Designing a nanobody against an archaeal acylphosphatase

The target, an acylphosphatase from Archaea: MQCNVKLYGIVQGVGFRERTRRMAKSLNLKGWVKNMKDGSVEAMIQGDPDSVEKLIQYCTSEIPNALVTDVKKRYVVEEEFDNFKIIK

The starting nanobody, numbered sequentially rather than by an antibody scheme: QVQLVESGGGLVQAGGSLRLSCAASGSTFIINKAGWYRQAPGKERELVAAILGAGGTTYYADSVKGRFTISRDNAKNTVYLQMNSLKPEDTAVYYCAALLRGLSRAYWGQGTQVTVSS

A model of the two together, with the target as the first chain:
Amino acid sequence: MQCNVKLYGIVQGVGFRERTRRMAKSLNLKGWVKNMKDGSVEAMIQGDPDSVEKLIQYCTSEIPNALVTDVKKRYVVEEEFDNFKIIK
Amino acid sequence: QVQLVESGGGLVQAGGSLRLSCAASGSTFIINKAGWYRQAPGKERELVAAILGAGGTTYYADSVKGRFTISRDNAKNTVYLQMNSLKPEDTAVYYCAALLRGLSRAYWGQGTQVTVSS
């Protein structure tokens, strides 16, 4: 399963990308996470369906000092990823 | 169903004060994190202030620092925005967004109008 996720709110400058990467690696997920110019965070998440949803839920409600106010998900055709990266 | 209800908006002269309230109704879940946003006509919604996490860490936009104060009263399950030294550029619809403890997403209120006249 592969999901593109856009997360809006207080999501930049709060350690969001690093916490996402660490959780993704613990769940054996691949893809990337990136700060966007509009202040949102975008992630591409690939792996086991249950683990993908666990990562999305973690990002939505469990990252300290973040407040996610809106989430947009889009399920897409799988690509080839070998790791989970922070894109600068 | 969880609903956030904003109140306390209105018309005020420049230099005046208002206190906005955001109450979670229809729920036993306590507000964990909250933010106040505002949107003026023709502009994008912007973050004004937030209160985050158990430690009560706060954030303020540069345009409101020293004039606005966010606070919460857990007994009333309510978050407040005290707005002092109001300016015409503070005119907007003010929205509350909150994550309640034990829920999986944040909720938005419907907004309250603040109009600051010169």
């Amino acid at each position: 399963m592969q999901c593109n996720v856009k997360l809006y709110g207080i999501v930049q400058g709060v350690g969001f990308r690093e916490r996402t990467r660490r959780m993704a690696k613990s769940l054996n997920l691949k893809g990337w996470v990136k700060n966007m110019k509009d202040g949102s965070v975008e992630a591409m998440i690939q792996g086991d369906p249950d683990s993908v949803e666990k990562l999305i839920q973690y990002c939505t409600s469990e990252i300290p000092n973040a407040l996610v106010t809106d989430v947009k998900k889009r399920y897409v055709v799988e690509e080839e990823f070998d790791n989970f990266k922070i894109i600068k | 169903q969880v609903q956030l209800v904003e109140s306390g908006g209105g018309l005020v002269q420049a230099g005046g004060s208002l206190r906005l309230s955001c109450a979670a109704s229809g729920s036993t879940f306590i507000i964990n994190k909250a933010g106040w946003y505002r949107q003026a006509p023709g502009k994008e919604r912007e973050l004004v202030a937030a209160i985050l996490g158990a430690g009560g860490t706060t954030y303020y936009a540069d345009s409101v620092k020293g004039r606005f104060t966010i606070s919460r009263d857990n007994a009333k399950n309510t978050v407040y925005l005290q707005m002092n030294s109001l300016k015409p550029e503070d005119t907007a619809v003010y929205y509350c967004a909150a994550l309640l403890r034990g829920l999986s997403r944040a909720y938005w209120g419907q907004g309250t109008q603040v109009t600051v006249s010169s």

Every structure and every verdict on binding here comes from computation, not from experiment.

1. Problem: G35 in the binder's CDR1 only grazes target L67. What does G35F do? Solution: The candidate is predicted to bind far more weakly, and no reliable complex emerges. Glycine has no side chain, and a phenyl ring probably needs more room than this spot offers. The starting design remains the current lead.

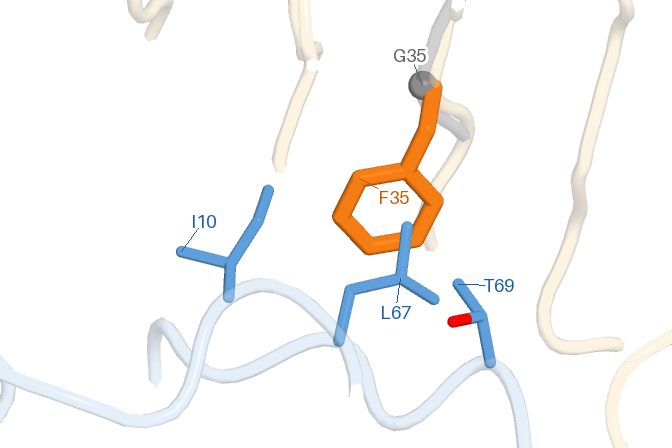
G35F, laid onto the earlier pose near target I10, L67 and T69, with the old residue gray, the new one orange and the target blue. Only one of the repeated predictions is pictured each time, with dashes for its possible hydrogen bonds; the text goes by what most predictions agree on, which may be fewer bonds.

2. Problem: L99 in CDR3 rests against S61 on a target helix. How does L99M fare? Solution: Predicted binding is weaker, so leucine stays. Methionine still leans on S61, and the contacts alone do not explain the loss. Leucine's compact, branched shape may fit better than a flexible chain.

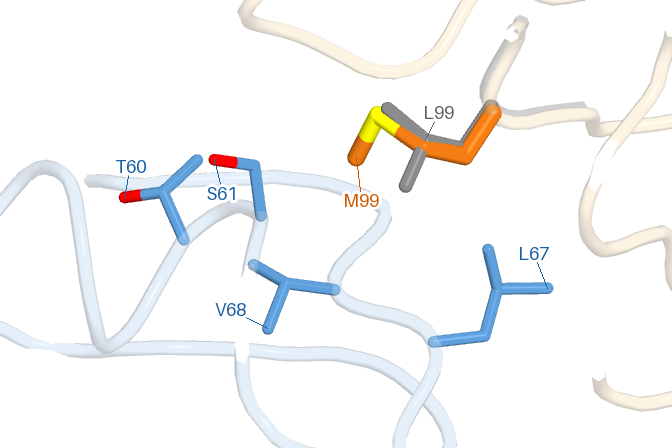
L99M beside target T60, S61, L67 and V68.

3. Problem: In the binder's CDR2, L52 packs against target I10 and N65, and T57 brushes N65. In CDR3, R105 brushes target T60. What follows from L52N, T57V and R105F together? Solution: This candidate is predicted to bind much more weakly and is dropped. It has no dependable placement on the target. Losing leucine's hydrophobic contact is a plausible cause, but the three effects cannot be separated.

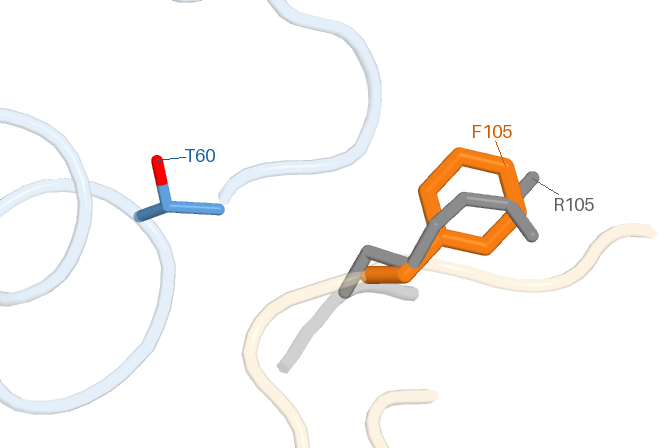
R105F near target T60, laid onto the earlier pose.

4. Problem: The binder's K33, in CDR1, hydrogen-bonds to the backbone of target I63 and A66, while L52 lies against target I10 and N65, and L99 against S61. What happens with K33L, L52H and L99A? Solution: Far weaker binding is predicted, with no trustworthy pose, and the current lead stands. Leucine cannot make lysine's side-chain hydrogen bonds, histidine is more polar than leucine, and alanine is shorter. Any of these could matter.

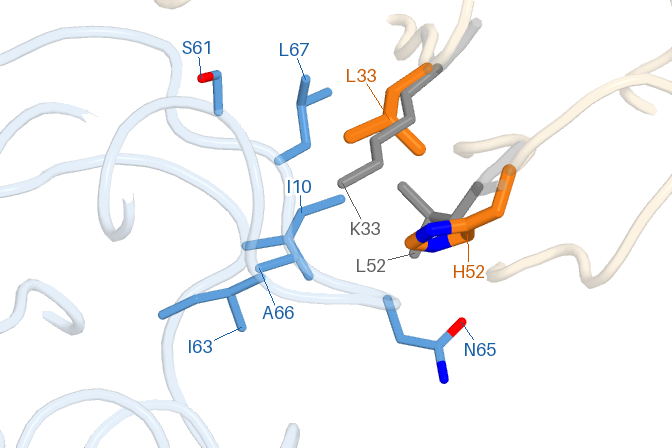
K33L and L52H, laid onto the earlier pose among target I10, S61, I63, N65, A66 and L67.

5. Problem: S104 in CDR3 hydrogen-bonds through its backbone to target Q57. What is the effect of S104A? Solution: The candidate is predicted to bind about as tightly as the current lead and is not adopted. Alanine keeps the backbone bond, which suggests that the serine hydroxyl contributes little.

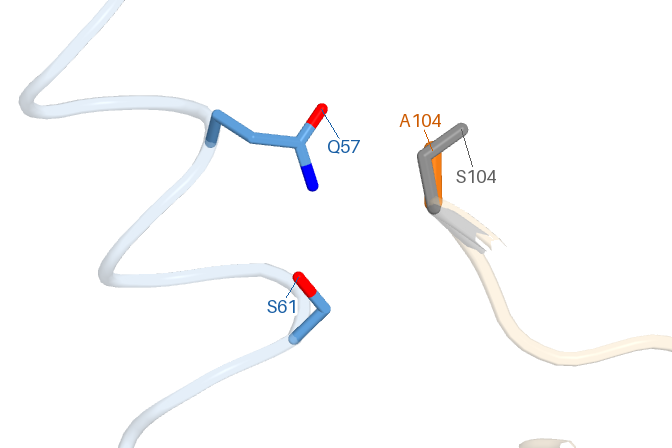
S104A with target Q57 and S61.

6. Problem: The binder's L99 still sits against target S61. What does L99Y bring? Solution: It is predicted to bind far more weakly, and leucine is kept. The complex no longer models convincingly. Tyrosine's rigid ring may be too large, and together with the methionine result this suggests a site that is particular about shape.

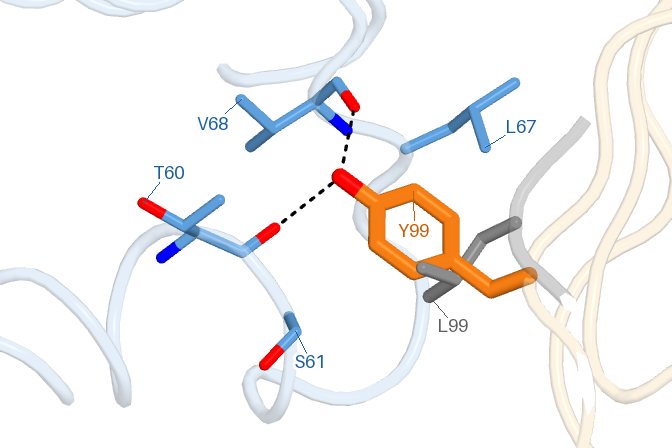
L99Y near target T60, S61, L67 and V68.

7. Problem: A34 in CDR1 makes only a glancing contact with target L67. How does A34H turn out? Solution: Predicted binding is much weaker, and alanine stays. No reliable pose is found. A bulky, polar ring may crowd the interface or disturb the nanobody's own packing.

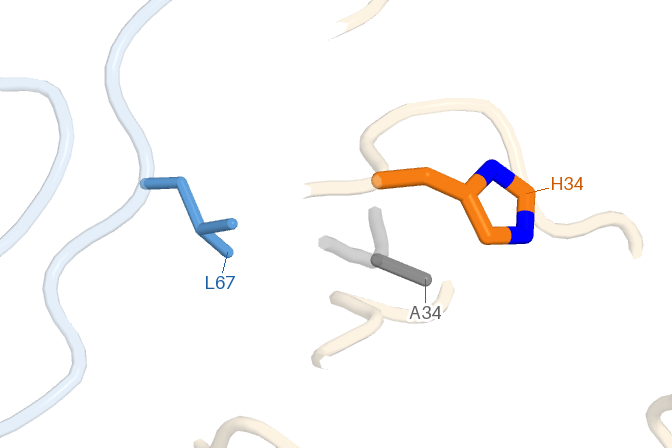
A34H next to target L67.

8. Problem: The binder's S104 holds target Q57 through its backbone alone. What comes of S104R? Solution: The candidate is predicted to bind more tightly and becomes the current lead. Arginine retains the backbone bond, lies against Q57 and hydrogen-bonds to it through the side chain. A long chain with a positively charged tip seems to suit this polar patch of helix, reaching where serine and alanine cannot.

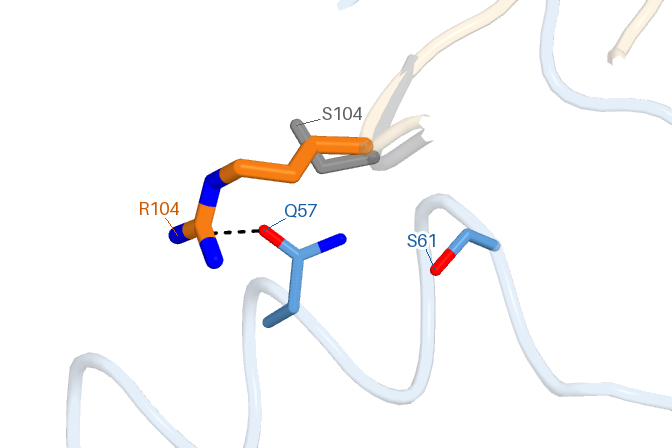
S104R with target Q57 and S61.

9. Problem: The binder's A34 skims target L67, A97 in CDR3 skims L67 and T69, and R104 packs and hydrogen-bonds with Q57. What do A34S, A97G and R104E do together? Solution: The trio is predicted to bind far more weakly and is discarded. Its position on the target is uncertain. Reversing the charge at 104 could be responsible, but so could adding polarity at 34 or flexibility at 97.

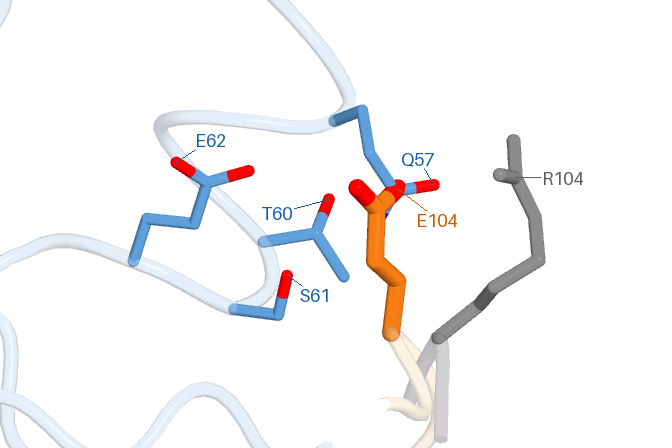
R104E, laid onto the earlier pose near target Q57, T60, S61 and E62.

10. Problem: The binder's G35 has just a faint contact with target L67. What about G35A? Solution: Tighter binding is predicted, and A35 joins R104 in the current lead. The new methyl group lightly touches both I10 and L67 on the target. It probably fills a small hydrophobic gap that cannot take phenylalanine, and it may also steady the backbone.

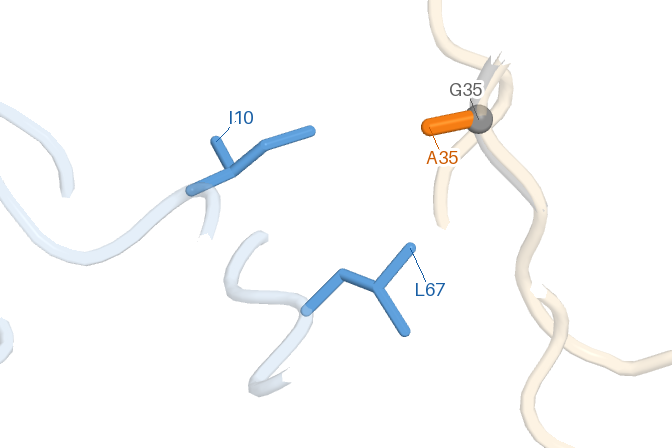
G35A with target I10 and L67.

11. Problem: The binder's R104 lies along target Q57 and hydrogen-bonds to it through both backbone and side chain. How does R104L compare? Solution: It is predicted to bind more weakly, so arginine remains. Leucine preserves the packing and the backbone bond but has neither the side-chain bond nor the charge. Hydrophobic contact alone appears to be insufficient here.

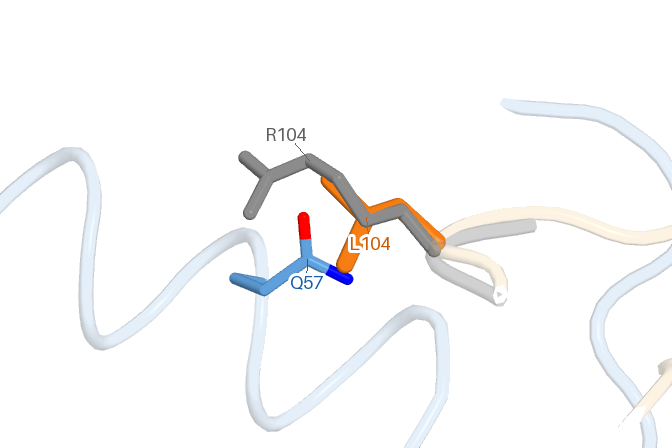
R104L beside target Q57.

12. Problem: Starting again from the binder's R104, with its packing and hydrogen bonds to target Q57, what does R104K do? Solution: Predicted binding is essentially unchanged, and the current lead keeps arginine. Lysine makes the same contacts as leucine, also lacking the side-chain bond, yet fares better. Length and positive charge therefore seem more important than that particular bond.

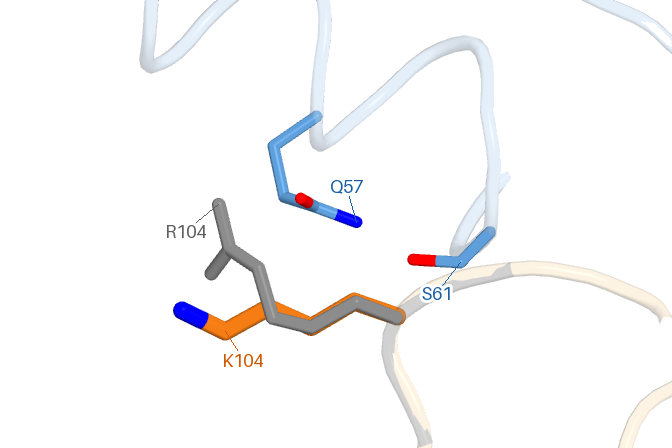
R104K with target Q57 and S61.

13. Problem: The binder's K33 donates hydrogen bonds to the target backbone at I63 and A66. What is the result of K33W? Solution: The candidate is predicted to bind more weakly and is set aside. The nanobody adopts a different pose, with tryptophan against target I10 and V14 and hydrogen-bonded to the backbone of Q12. Lysine's amino group likely anchors the original arrangement, and the new contacts apparently do not make up for it.

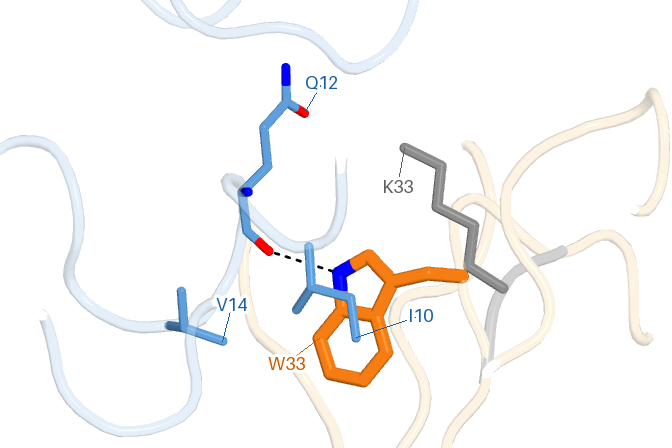
K33W with target I10, Q12 and V14, the two binders overlaid.

14. Problem: The binder's L52 nestles against target I10 and N65. What does L52H do on its own? Solution: Much weaker binding is predicted, without a credible complex, so leucine stays. A flat, polar ring is probably a poor partner for the hydrophobic I10. This change alone could account for the outcome of candidate 4, though it does not show that the other changes there are harmless.

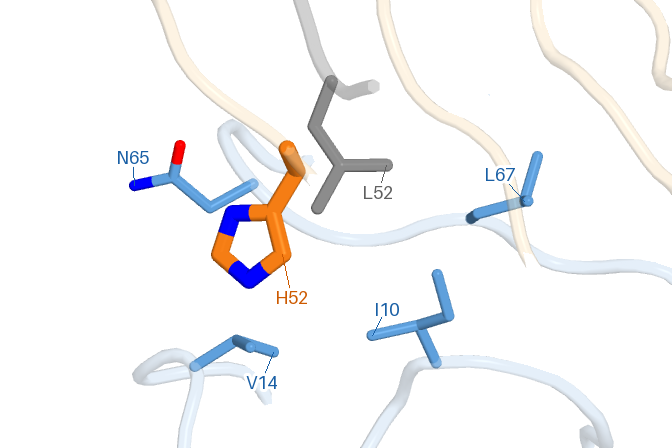
L52H among target I10, V14, N65 and L67.

15. Problem: F29 and N32 in CDR1 have no consistent contact with the target, and L103 in CDR3 only grazes target S61. How do F29N, N32D and L103E fare together? Solution: This candidate is predicted to bind more tightly, and all three changes enter the current lead. N29 and D32 still lack a consistent contact, and E103 still grazes S61, so contacts do not explain the gain. A more polar, more negative surface or altered loop shapes might, but no single change can take the credit.

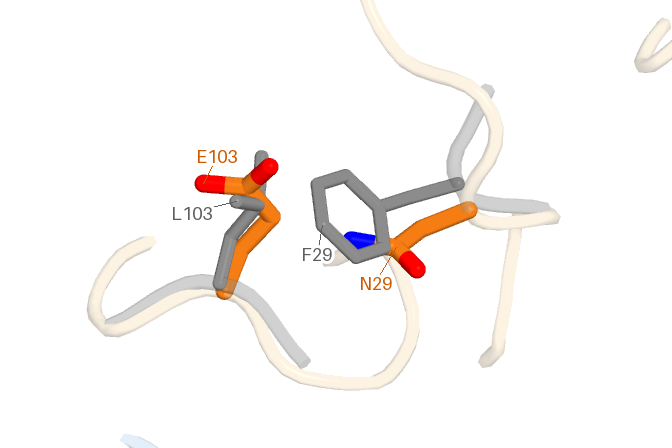
L103E and F29N, with no target residue close enough to be drawn.

16. Problem: A106 in CDR3 lightly touches target L67, V68 and T69. What happens with A106G? Solution: It is predicted to bind far more weakly, and alanine is retained. No dependable pose remains. Removing the methyl group may leave a gap against this largely hydrophobic stretch, or make CDR3 too flexible.

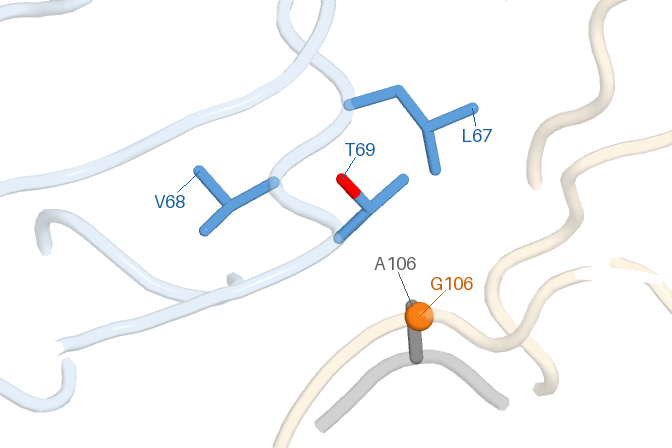
A106G beside target L67, V68 and T69.

17. Problem: The binder's T57, in CDR2, just reaches target N65. What does T57D do? Solution: The candidate is predicted to bind about equally well, and threonine stays. Aspartate makes the same faint contact, suggesting an edge position that tolerates a negative charge without benefiting from it.

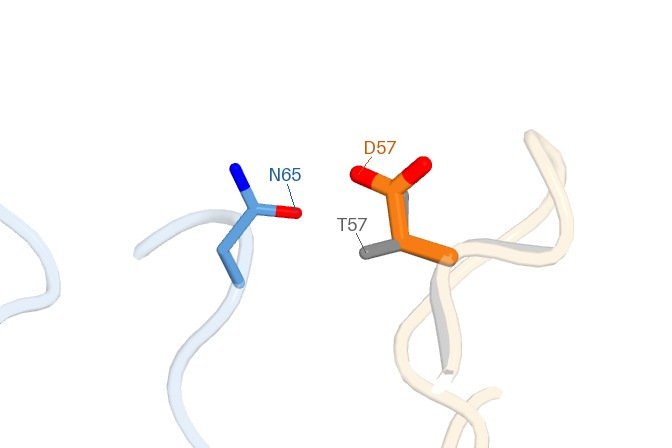
T57D near target N65.

The best design overall is candidate 15, carrying F29N, N32D, G35A, L103E and S104R. It is predicted to bind far more tightly than the starting nanobody, with a confidently modelled interface.

Its sequence: QVQLVESGGGLVQAGGSLRLSCAASGSTNIIDKAAWYRQAPGKERELVAAILGAGGTTYYADSVKGRFTISRDNAKNTVYLQMNSLKPEDTAVYYCAALLRGERRAYWGQGTQVTVSS

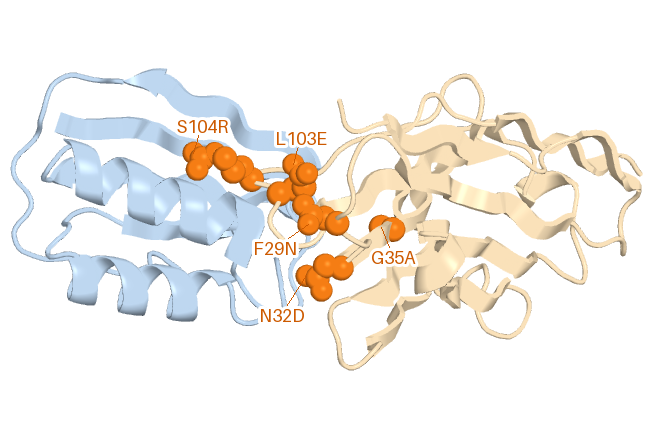
The final complex, with the target pale blue, the binder pale orange and the side chains that differ from the start as orange spheres.

The predictions favor a binder that covers the target's I10 loop and the stretch from Q57 to T69. They favor lysine at binder position 33, bonding to the backbone of target I63 and A66, and leucines at 52, against target I10 and N65, and at 99, against S61. Position 104 does best with a long, positively charged side chain, arginine or lysine, along target Q57. The binder's framework supplies further contacts, untested by any change: L47 on target I10, and Y37 and W108 on T69, with W108 also bonding to its backbone.

Around target L67, the predictions favor small side chains, with alanine at binder positions 34, 35 and 106. The polar set N29, D32 and E103 is favored as a group, for reasons the contacts leave open. They argue against rings at 33, 34, 35, 52 and 99, methionine at 99, leucine at 104 and glycine at 106.